# Mutating a nanobody against a Caldisericota sigma factor

The target is an RNA polymerase sigma factor from Caldisericota, possibly one domain of it: MSIDLKEIIKRFKNGDDAAFEELYKGTVRYIYSIVYAYLLSKEDAEDVVQNTYLKIYALRKRIDDEKSLIAYMKRIAINYAFKMMRKRQTLKIAEPVSNDPEVKETAEEVLKNLEPQERLIMTLFYMDNASIKEICLLTGEKEGTIKSKLSRARDKLREVIANERV

The starting binder is a nanobody, numbered sequentially along its chain: DVQLQASGGGSVQAGGSLRLSCVASQNISTFPQLGWYRQVPGSQRERVALIFLSVIEYAGSVEGRFTISRDNAKNSIYLQMNNLKPEDSAVYYCRASFVNSYWGQGTQVTVSS

Backbone model:
């Protein structure tokens, strides 16, 4: 799918609500995929996505180009997702556990074997094609830590996939 | 809702090659899991090749002969099948999975001795 983000940004800054809807429709699945891989909760991911687009609308006059818009969207979404995760951890909400060896053939059950930060970093690197430097900026972690988490997460995934539950 | 369209099947003699294609109606970069599966009538569907984020895995029976790949710009997943054997005859299904699992309609591969 192709979006002329340059034209959308121009109309969007001038208060064109149709341009905002075009932006949403053209980008929401992308933003949702990153957030969902991190949170693994449909409800929480939907909340983060909603807040992200509300914030982008509020900041519309400060967005100057396509690259800056995509970067803003990612940063805002990830920051909201971090806030959501911190709230979850403060309340010590446990994730469900299944004892049925035939439970899932879905990507969610495989991703549950990774820590949330590992899921985010893997998703940014392999699905979003983000550079290590960009991932450092988005997560606040050092380059060595990002590389170490990528390596460890890859090993975890290989082991899980070898068990043929995917 | 995502639709996957599989193609590229056909009949070949043993030792031949085929390239399967699967075109998605949505951006495949949003799926951490992409794969090819096959099924012979009367048997369970089996995984042939998988891409999960960075990890690529093959069934032991096809390793070294089959190659899975993706082209995000074309929303496509491929399976290059070389040195085909009669036991590779099956209906091949592509898959893209994240929140939900989506399957192609299948494409028949028939390998004669």
């Amino acid at each position: 799918m192709s979006i002329d983000l340059k034209e959308i940004i121009k109309r969007f800054k001038n208060g064109d609500d149709a341009a905002f809807e075009e932006l949403y429709k053209g980008t929401v699945r992308y933003i949702y995929s990153i957030v969902y891989a991190y949170l693994l909760s449909k409800e929480d991911a939907e909340d983060v996505v909603q807040n992200t687009y509300l914030k982008i609308y509020a900041l519309r006059k400060r967005i100057d180009d396509e690259k800056s818009l995509i970067a803003y969207m990612k940063r805002i979404a990830i920051n909201y997702a971090f806030k959501m995760m911190r709230k979850r951890q403060t309340l010590k909400i446990a994730e469900p556990v299944s004892n049925d060896p035939e439970v899932k053939e879905t990507a969610e059950e495989v991703l549950k074997n990774l820590e949330p930060q590992e899921r985010l970093i893997m998703t940014l690197f392999y699905m979003d094609n983000a550079s290590i430097k960009e991932i450092c900026l988005l997560t606040g972690e050092k380059e060595g830590t990002i590389k170490s988490k990528l390596s460890r997460a890859r090993d975890k995934l290989r082991e899980v996939i070898a068990n043929e539950r995917v | 809702d995502v639709q996957l369209q599989a193609s590229g099947g056909g009949s070949v003699q043993a030792g031949g090659s085929l390239r399967l294609s699967c075109v998605a109606s949505q951006n495949i970069s949003t799926f951490p899991q992409l794969g090819w599966y096959r099924q012979v009538p009367g048997s369970q569907r089996e995984r042939v090749a998988l891409i999960f984020l960075s990890v690529i895995e093959y069934a032991g029976s096809v390793e070294g002969r089959f190659t899975i790949s993706r082209d995000n710009a074309k929303n496509s997943i491929y399976l290059q099948m070389n040195n085909l054997k009669p036991e590779d005859s099956a209906v091949y299904y592509c898959r893209a999975s994240f929140v939900n699992s989506y399957w192609g309609q299948g494409t028949q591969v028939t390998v004669s001795s």

All structures and binding outcomes here are computed by a model, not measured.

## 1. What comes of mutating leucine 50 to lysine and phenylalanine 98 to asparagine?

This binder is expected to be much weaker than the template (the best design so far), which is kept. Leu50 in CDR2 rests on the target's Ile161, and Phe98 in CDR3 on its Ser33, Tyr36 and Ala37. The polar replacements leave no reliable pose, perhaps through lost hydrophobic contact, but neither can be blamed alone.

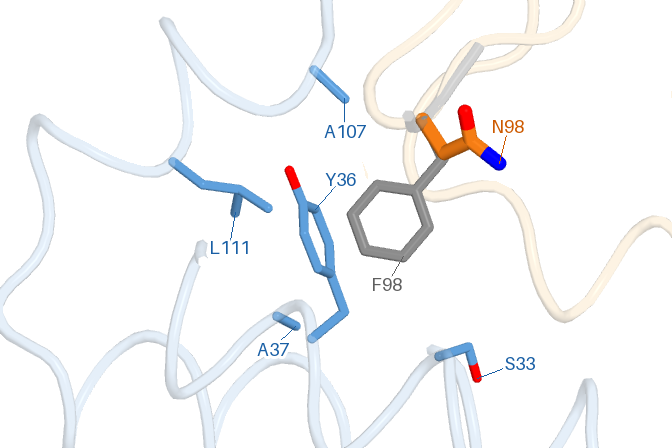
Phenylalanine 98 to asparagine, overlaid on the earlier pose near Ser33, Tyr36 and Ala37, with the old side chain gray, the new orange and target residues blue. Dashes in these pictures mark polar contacts in a single prediction; some don't hold up in repeat predictions, and the text doesn't count them.

## 2. How does leucine 53 to lysine fare?

It brings a large predicted loss and is dropped. This CDR2 leucine lies against the target's Met122, Tyr126, Met127 and Leu157. With lysine the model cannot settle on a complex, probably because a charge suits this oily patch poorly.

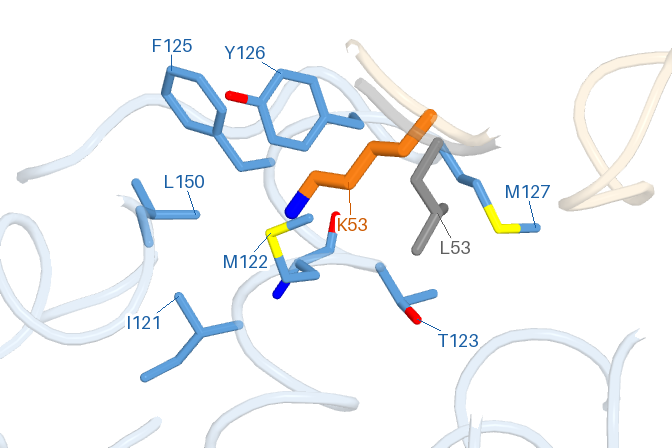
Leucine 53 to lysine, overlaid on the earlier pose near Met122, Tyr126 and Met127.

## 3. What about serine 29 to tryptophan with serine 54 to aspartate?

The pair is predicted to be neutral, so the template stays. In CDR1, Ser29 only grazes the target's Met127, while tryptophan reaches its Tyr30. In CDR2, aspartate keeps serine's contacts with the target's Tyr126 and Arg154, adding a hydrogen bond and a salt bridge, respectively. These additions yield no net benefit.

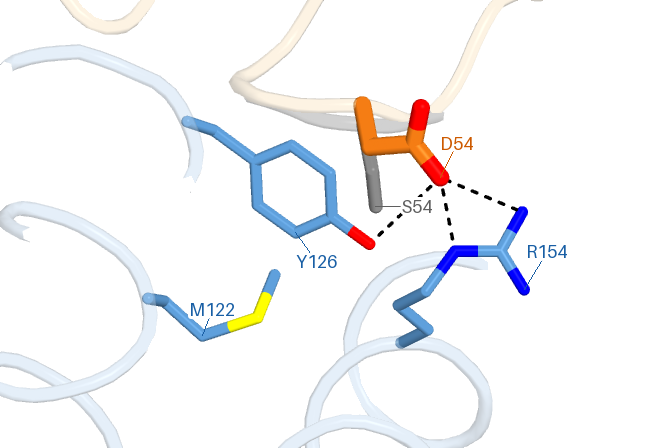
Serine 54 to aspartate, beside Tyr126 and Arg154.

## 4. What does glutamine 33 to threonine do?

By the model, this variant is far less likely to bind, and it is discarded. Gln33 in CDR1 merely brushes the target's Glu105, Thr106 and Ala107, yet threonine leaves no dependable pose. Such light contacts do not explain the loss.

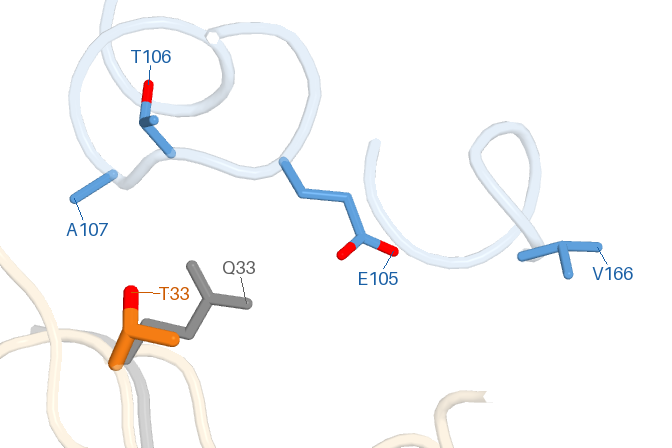
Glutamine 33 to threonine, near Glu105, Thr106 and Ala107.

## 5. How does glutamate 57 to aspartate compare?

It is a predicted gain and becomes the template. This CDR2 position still touches the target's Ile161, but now also forms a salt bridge with its Arg165. The shorter side chain seems to place the same charge better. Elsewhere, the binder's Gln33 settles against the target's Ala107, while its Gln26 loses a hydrogen bond to the target's Arg29.

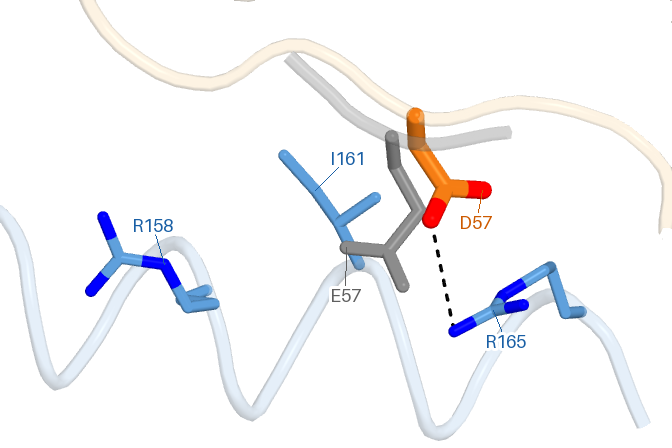
Glutamate 57 to aspartate, beside Ile161 and Arg165.

## 6. What does serine 54 to aspartate do alone?

Predicted binding is essentially unchanged, and the mutation is left out. Aspartate forms a salt bridge with the target's Arg154, but the binder's Leu53 loses contact with the target's Leu157, and the binder's Arg47 approaches the like-charged Arg165 opposite. These shifts may cancel out.

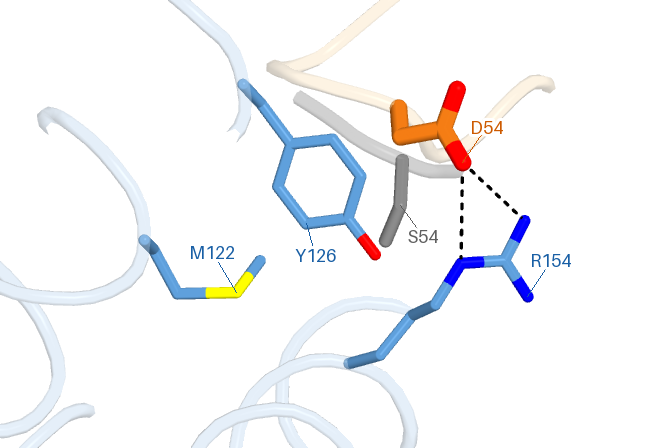
Serine 54 to aspartate, with Met122, Tyr126 and Arg154.

## 7. What follows from asparagine 27 to phenylalanine?

This step is predicted to be neutral and is not kept. Asn27 in CDR1 skims the target's Met1, whereas the ring lies against Met1 and Ser2. Covering a probably flexible chain end seems to offer little.

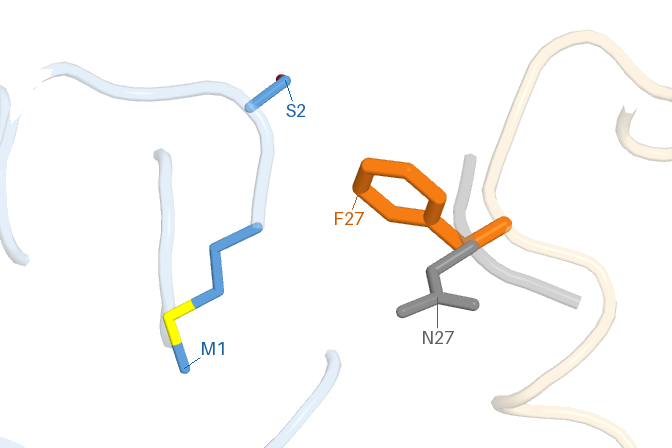
Asparagine 27 to phenylalanine, beside Met1 and Ser2.

## 8. How do leucine 50 to tyrosine and serine 54 to leucine fare together?

They are predicted to diminish binding sharply, so both are dropped. Larger side chains replace those facing the target's Ile161 and its Tyr126 and Arg154, and no credible pose emerges. Crowding at either site could be responsible.

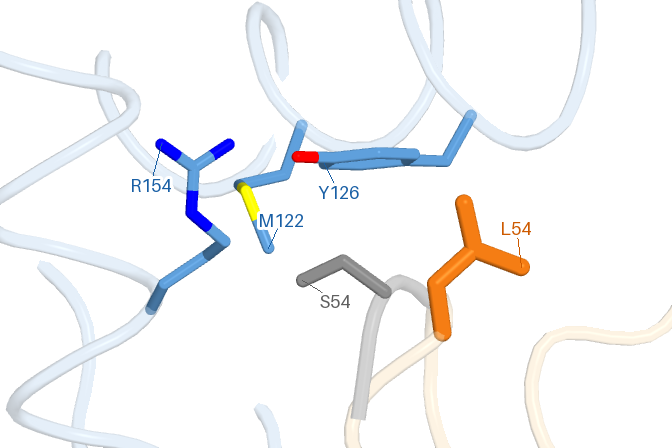
Serine 54 to leucine, near Tyr126 and Arg154.

## 9. What happens with phenylalanine 98 to tryptophan?

The expected binding is about the same, and phenylalanine stays. Tryptophan retains contact with the target's Ser33, Tyr36, Ala37, Ala107 and Leu111 and also reaches Glu108. The site apparently accepts a larger ring without rewarding it.

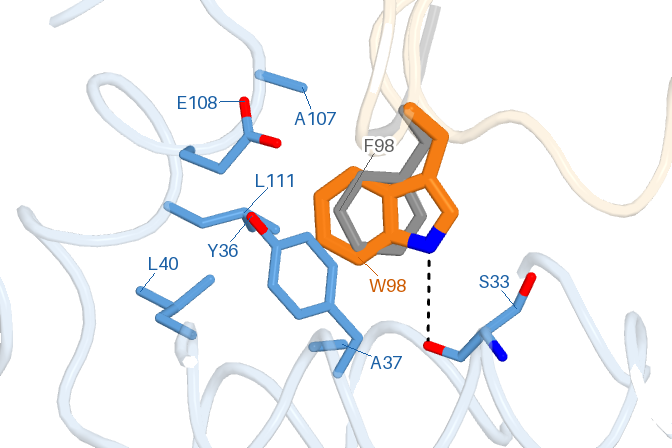
Phenylalanine 98 to tryptophan, among Tyr36, Ala37, Glu108 and Leu111.

## 10. What is the effect of serine 54 to alanine?

The model predicts no real change, so the template stands. Alanine keeps contact with the target's Tyr126 but loses Arg154, suggesting that serine's hydroxyl contributes little here.

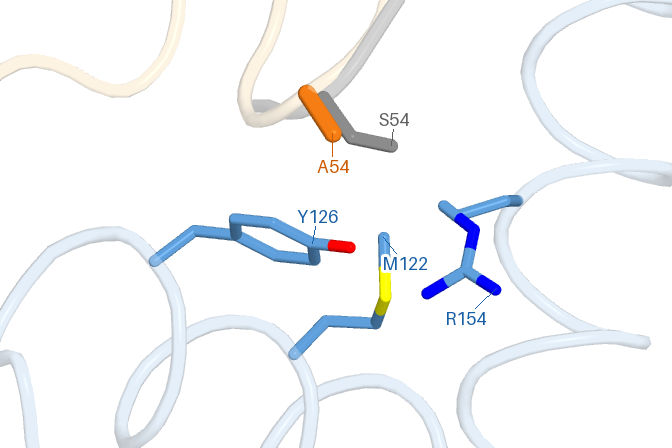
Serine 54 to alanine, near Tyr126 and Arg154.

## 11. Where does threonine 30 to tyrosine lead?

It is predicted to be neutral and is set aside. This CDR1 position still leans on the target's Arg29 and now meets the target's Tyr30 too. Lost contacts elsewhere, including the binder's Val55 with the target's Leu157, may offset that.

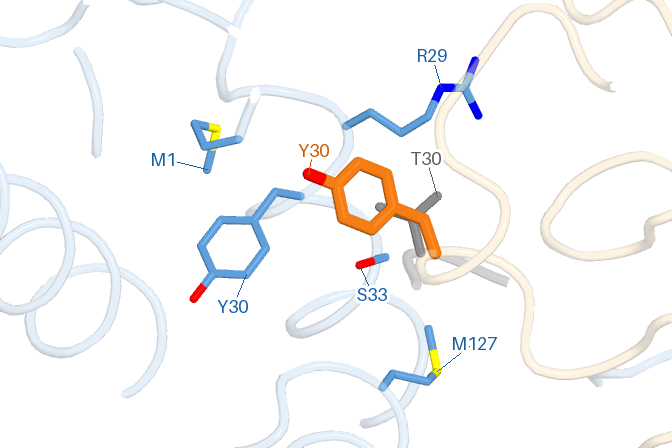
Threonine 30 to tyrosine, beside the target's Arg29 and Tyr30.

## 12. How does phenylalanine 52 to tyrosine turn out?

It is predicted to be strongly deleterious and is rejected. Phe52 in CDR2 nestles among the target's Ala107, Val110, Leu111, Leu157 and Ile161. Tyrosine keeps these contacts and adds a hydrogen bond to the Ala107 backbone, so contacts alone do not explain the drop. The hydrophobic pocket may be too snug and nonpolar for a hydroxyl.

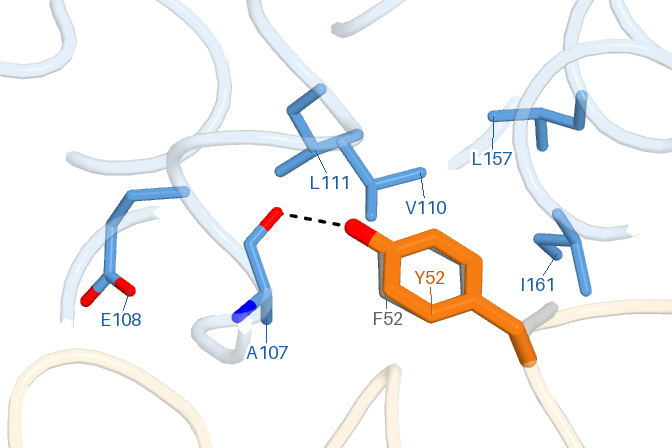
Phenylalanine 52 to tyrosine, among Ala107, Val110, Leu111, Leu157 and Ile161.

## 13. What about phenylalanine 98 to isoleucine?

The result is expected to be a weaker binder, so phenylalanine remains. Isoleucine touches the target's Ser33 and Tyr36 but no longer Ala37, Ala107 or Leu111. The neighboring Val99 also loses its backbone hydrogen bond to the target's Glu108. Spanning this site seems to take an aromatic ring's reach.

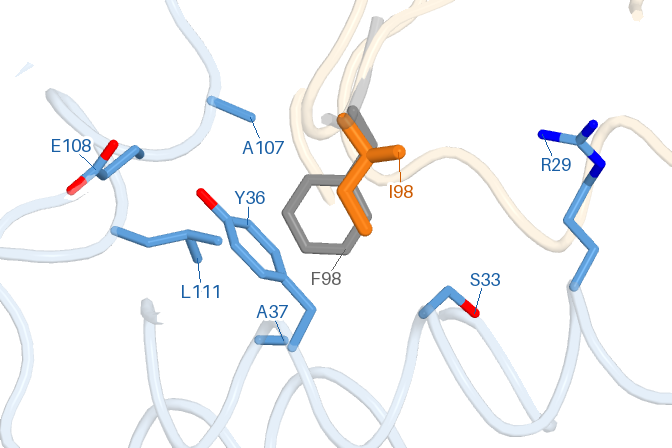
Phenylalanine 98 to isoleucine, near Ser33, Tyr36, Ala107 and Leu111.

## 14. What does phenylalanine 52 to tryptophan do?

It causes a steep predicted loss and is discarded. The model finds no convincing placement for the binder. Together with the tyrosine result, this suggests that the pocket around the target's Val110 and Leu111 has little spare room.

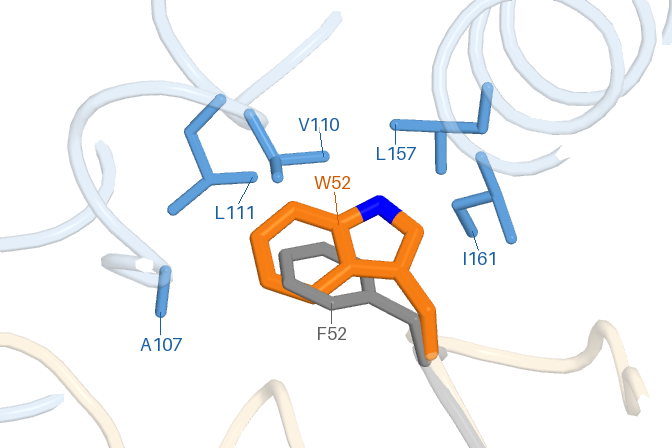
Phenylalanine 52 to tryptophan, overlaid on the earlier pose among Val110, Leu111 and Leu157.

## 15. What comes of serine 29 to arginine with glutamine 33 to arginine?

The pair is predicted to boost binding, and both enter the template. The binder's Arg29 trades a glancing contact with the target's Met127 for packing against its Tyr30. Gln33 had hydrogen-bonded to the target's Ala107 backbone; Arg33 bonds to the Glu105 backbone instead and forms salt bridges with Glu105 and Glu164. Matching these acids is a plausible explanation, though neither mutation is tested alone.

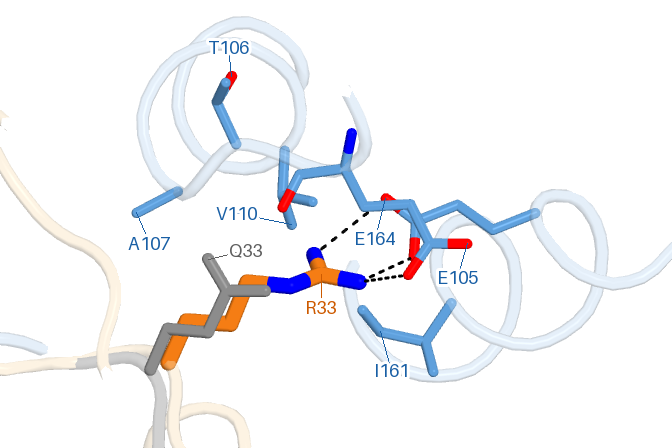
Glutamine 33 to arginine, beside Glu105, Ala107 and Glu164.

## 16. How do phenylalanine 52 to alanine and valine 55 to alanine compare?

The variant is far less likely to bind, by the model, and is dropped. It loses both the pocket-filling ring and the CDR2 valine lying on the target's Leu157 and Arg158, and no trustworthy pose remains. Lost hydrophobic packing is the likely cause, though each mutation's share is unknown.

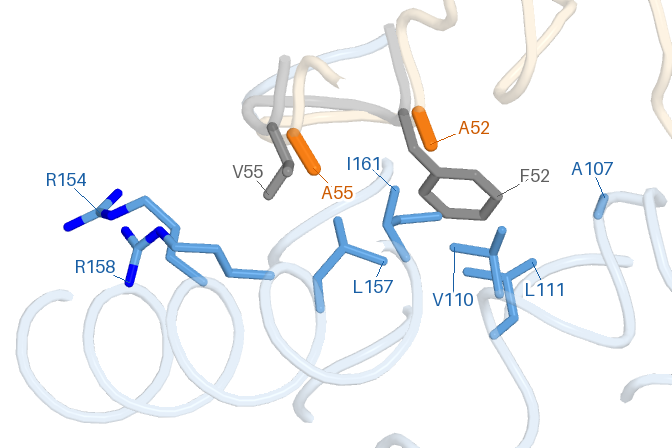
Phenylalanine 52 to alanine and valine 55 to alanine, near Leu111, Leu157, Arg158 and Ile161.

## 17. What does serine 54 to aspartate do on this template?

Here it is predicted to be beneficial and is kept. Aspartate hydrogen-bonds to the target's Tyr126 and forms a salt bridge with Arg154, as in step 3. The binder's Arg33 and Ser97 also gain hydrogen bonds to the backbone of the target's Thr106 and Ala107, respectively. Since this mutation made no predicted difference earlier, its value appears to depend on the surrounding sequence.

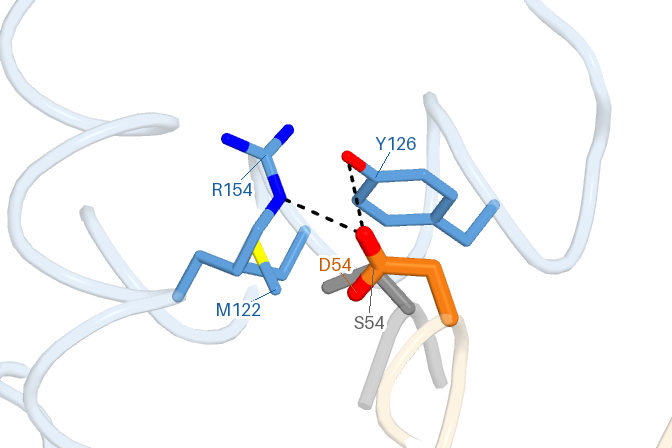
Serine 54 to aspartate, next to Tyr126 and Arg154.

## Which design comes out best?

The design from step 17 is expected to be a much stronger binder than the start, with a confidently modelled interface. It carries serine 29 to arginine, glutamine 33 to arginine, serine 54 to aspartate and glutamate 57 to aspartate.

Its sequence is: DVQLQASGGGSVQAGGSLRLSCVASQNIRTFPRLGWYRQVPGSQRERVALIFLDVIDYAGSVEGRFTISRDNAKNSIYLQMNNLKPEDSAVYYCRASFVNSYWGQGTQVTVSS

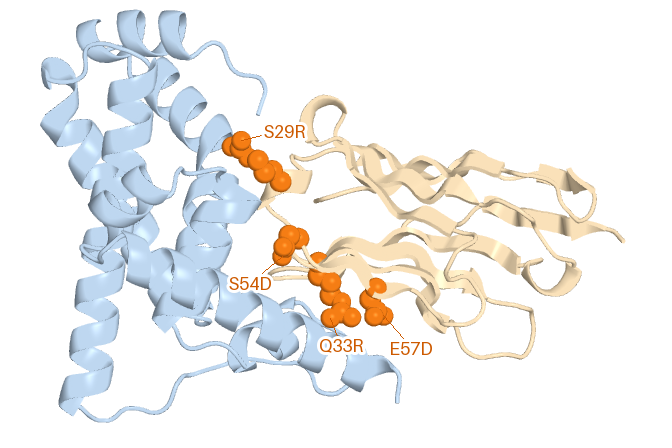
The final complex, with the target pale blue, the binder pale orange and mutated side chains as orange spheres.

## What does this target want from a binder?

The predictions favor a hydrophobic core. The binder's Phe52 fills the pocket around the target's Val110, Leu111 and Leu157, Leu53 covers Met122, Tyr126 and Met127, and an aromatic ring at 98 spans from Tyr36 to Leu111. Leu50 and Val55 look worth keeping, though they are only mutated in pairs.

Around that core, the model favors complementary charges: aspartate at 57 for the target's Arg165, arginine at 33 (tested alongside arginine at 29) for its Glu105 and Glu164, and, with those present, aspartate at 54 for its Arg154.

The predictions argue against enlarging Phe52, charging position 53, shrinking Phe98 or placing threonine at 33. Added aromatic bulk at 27 or 30 brings no predicted benefit.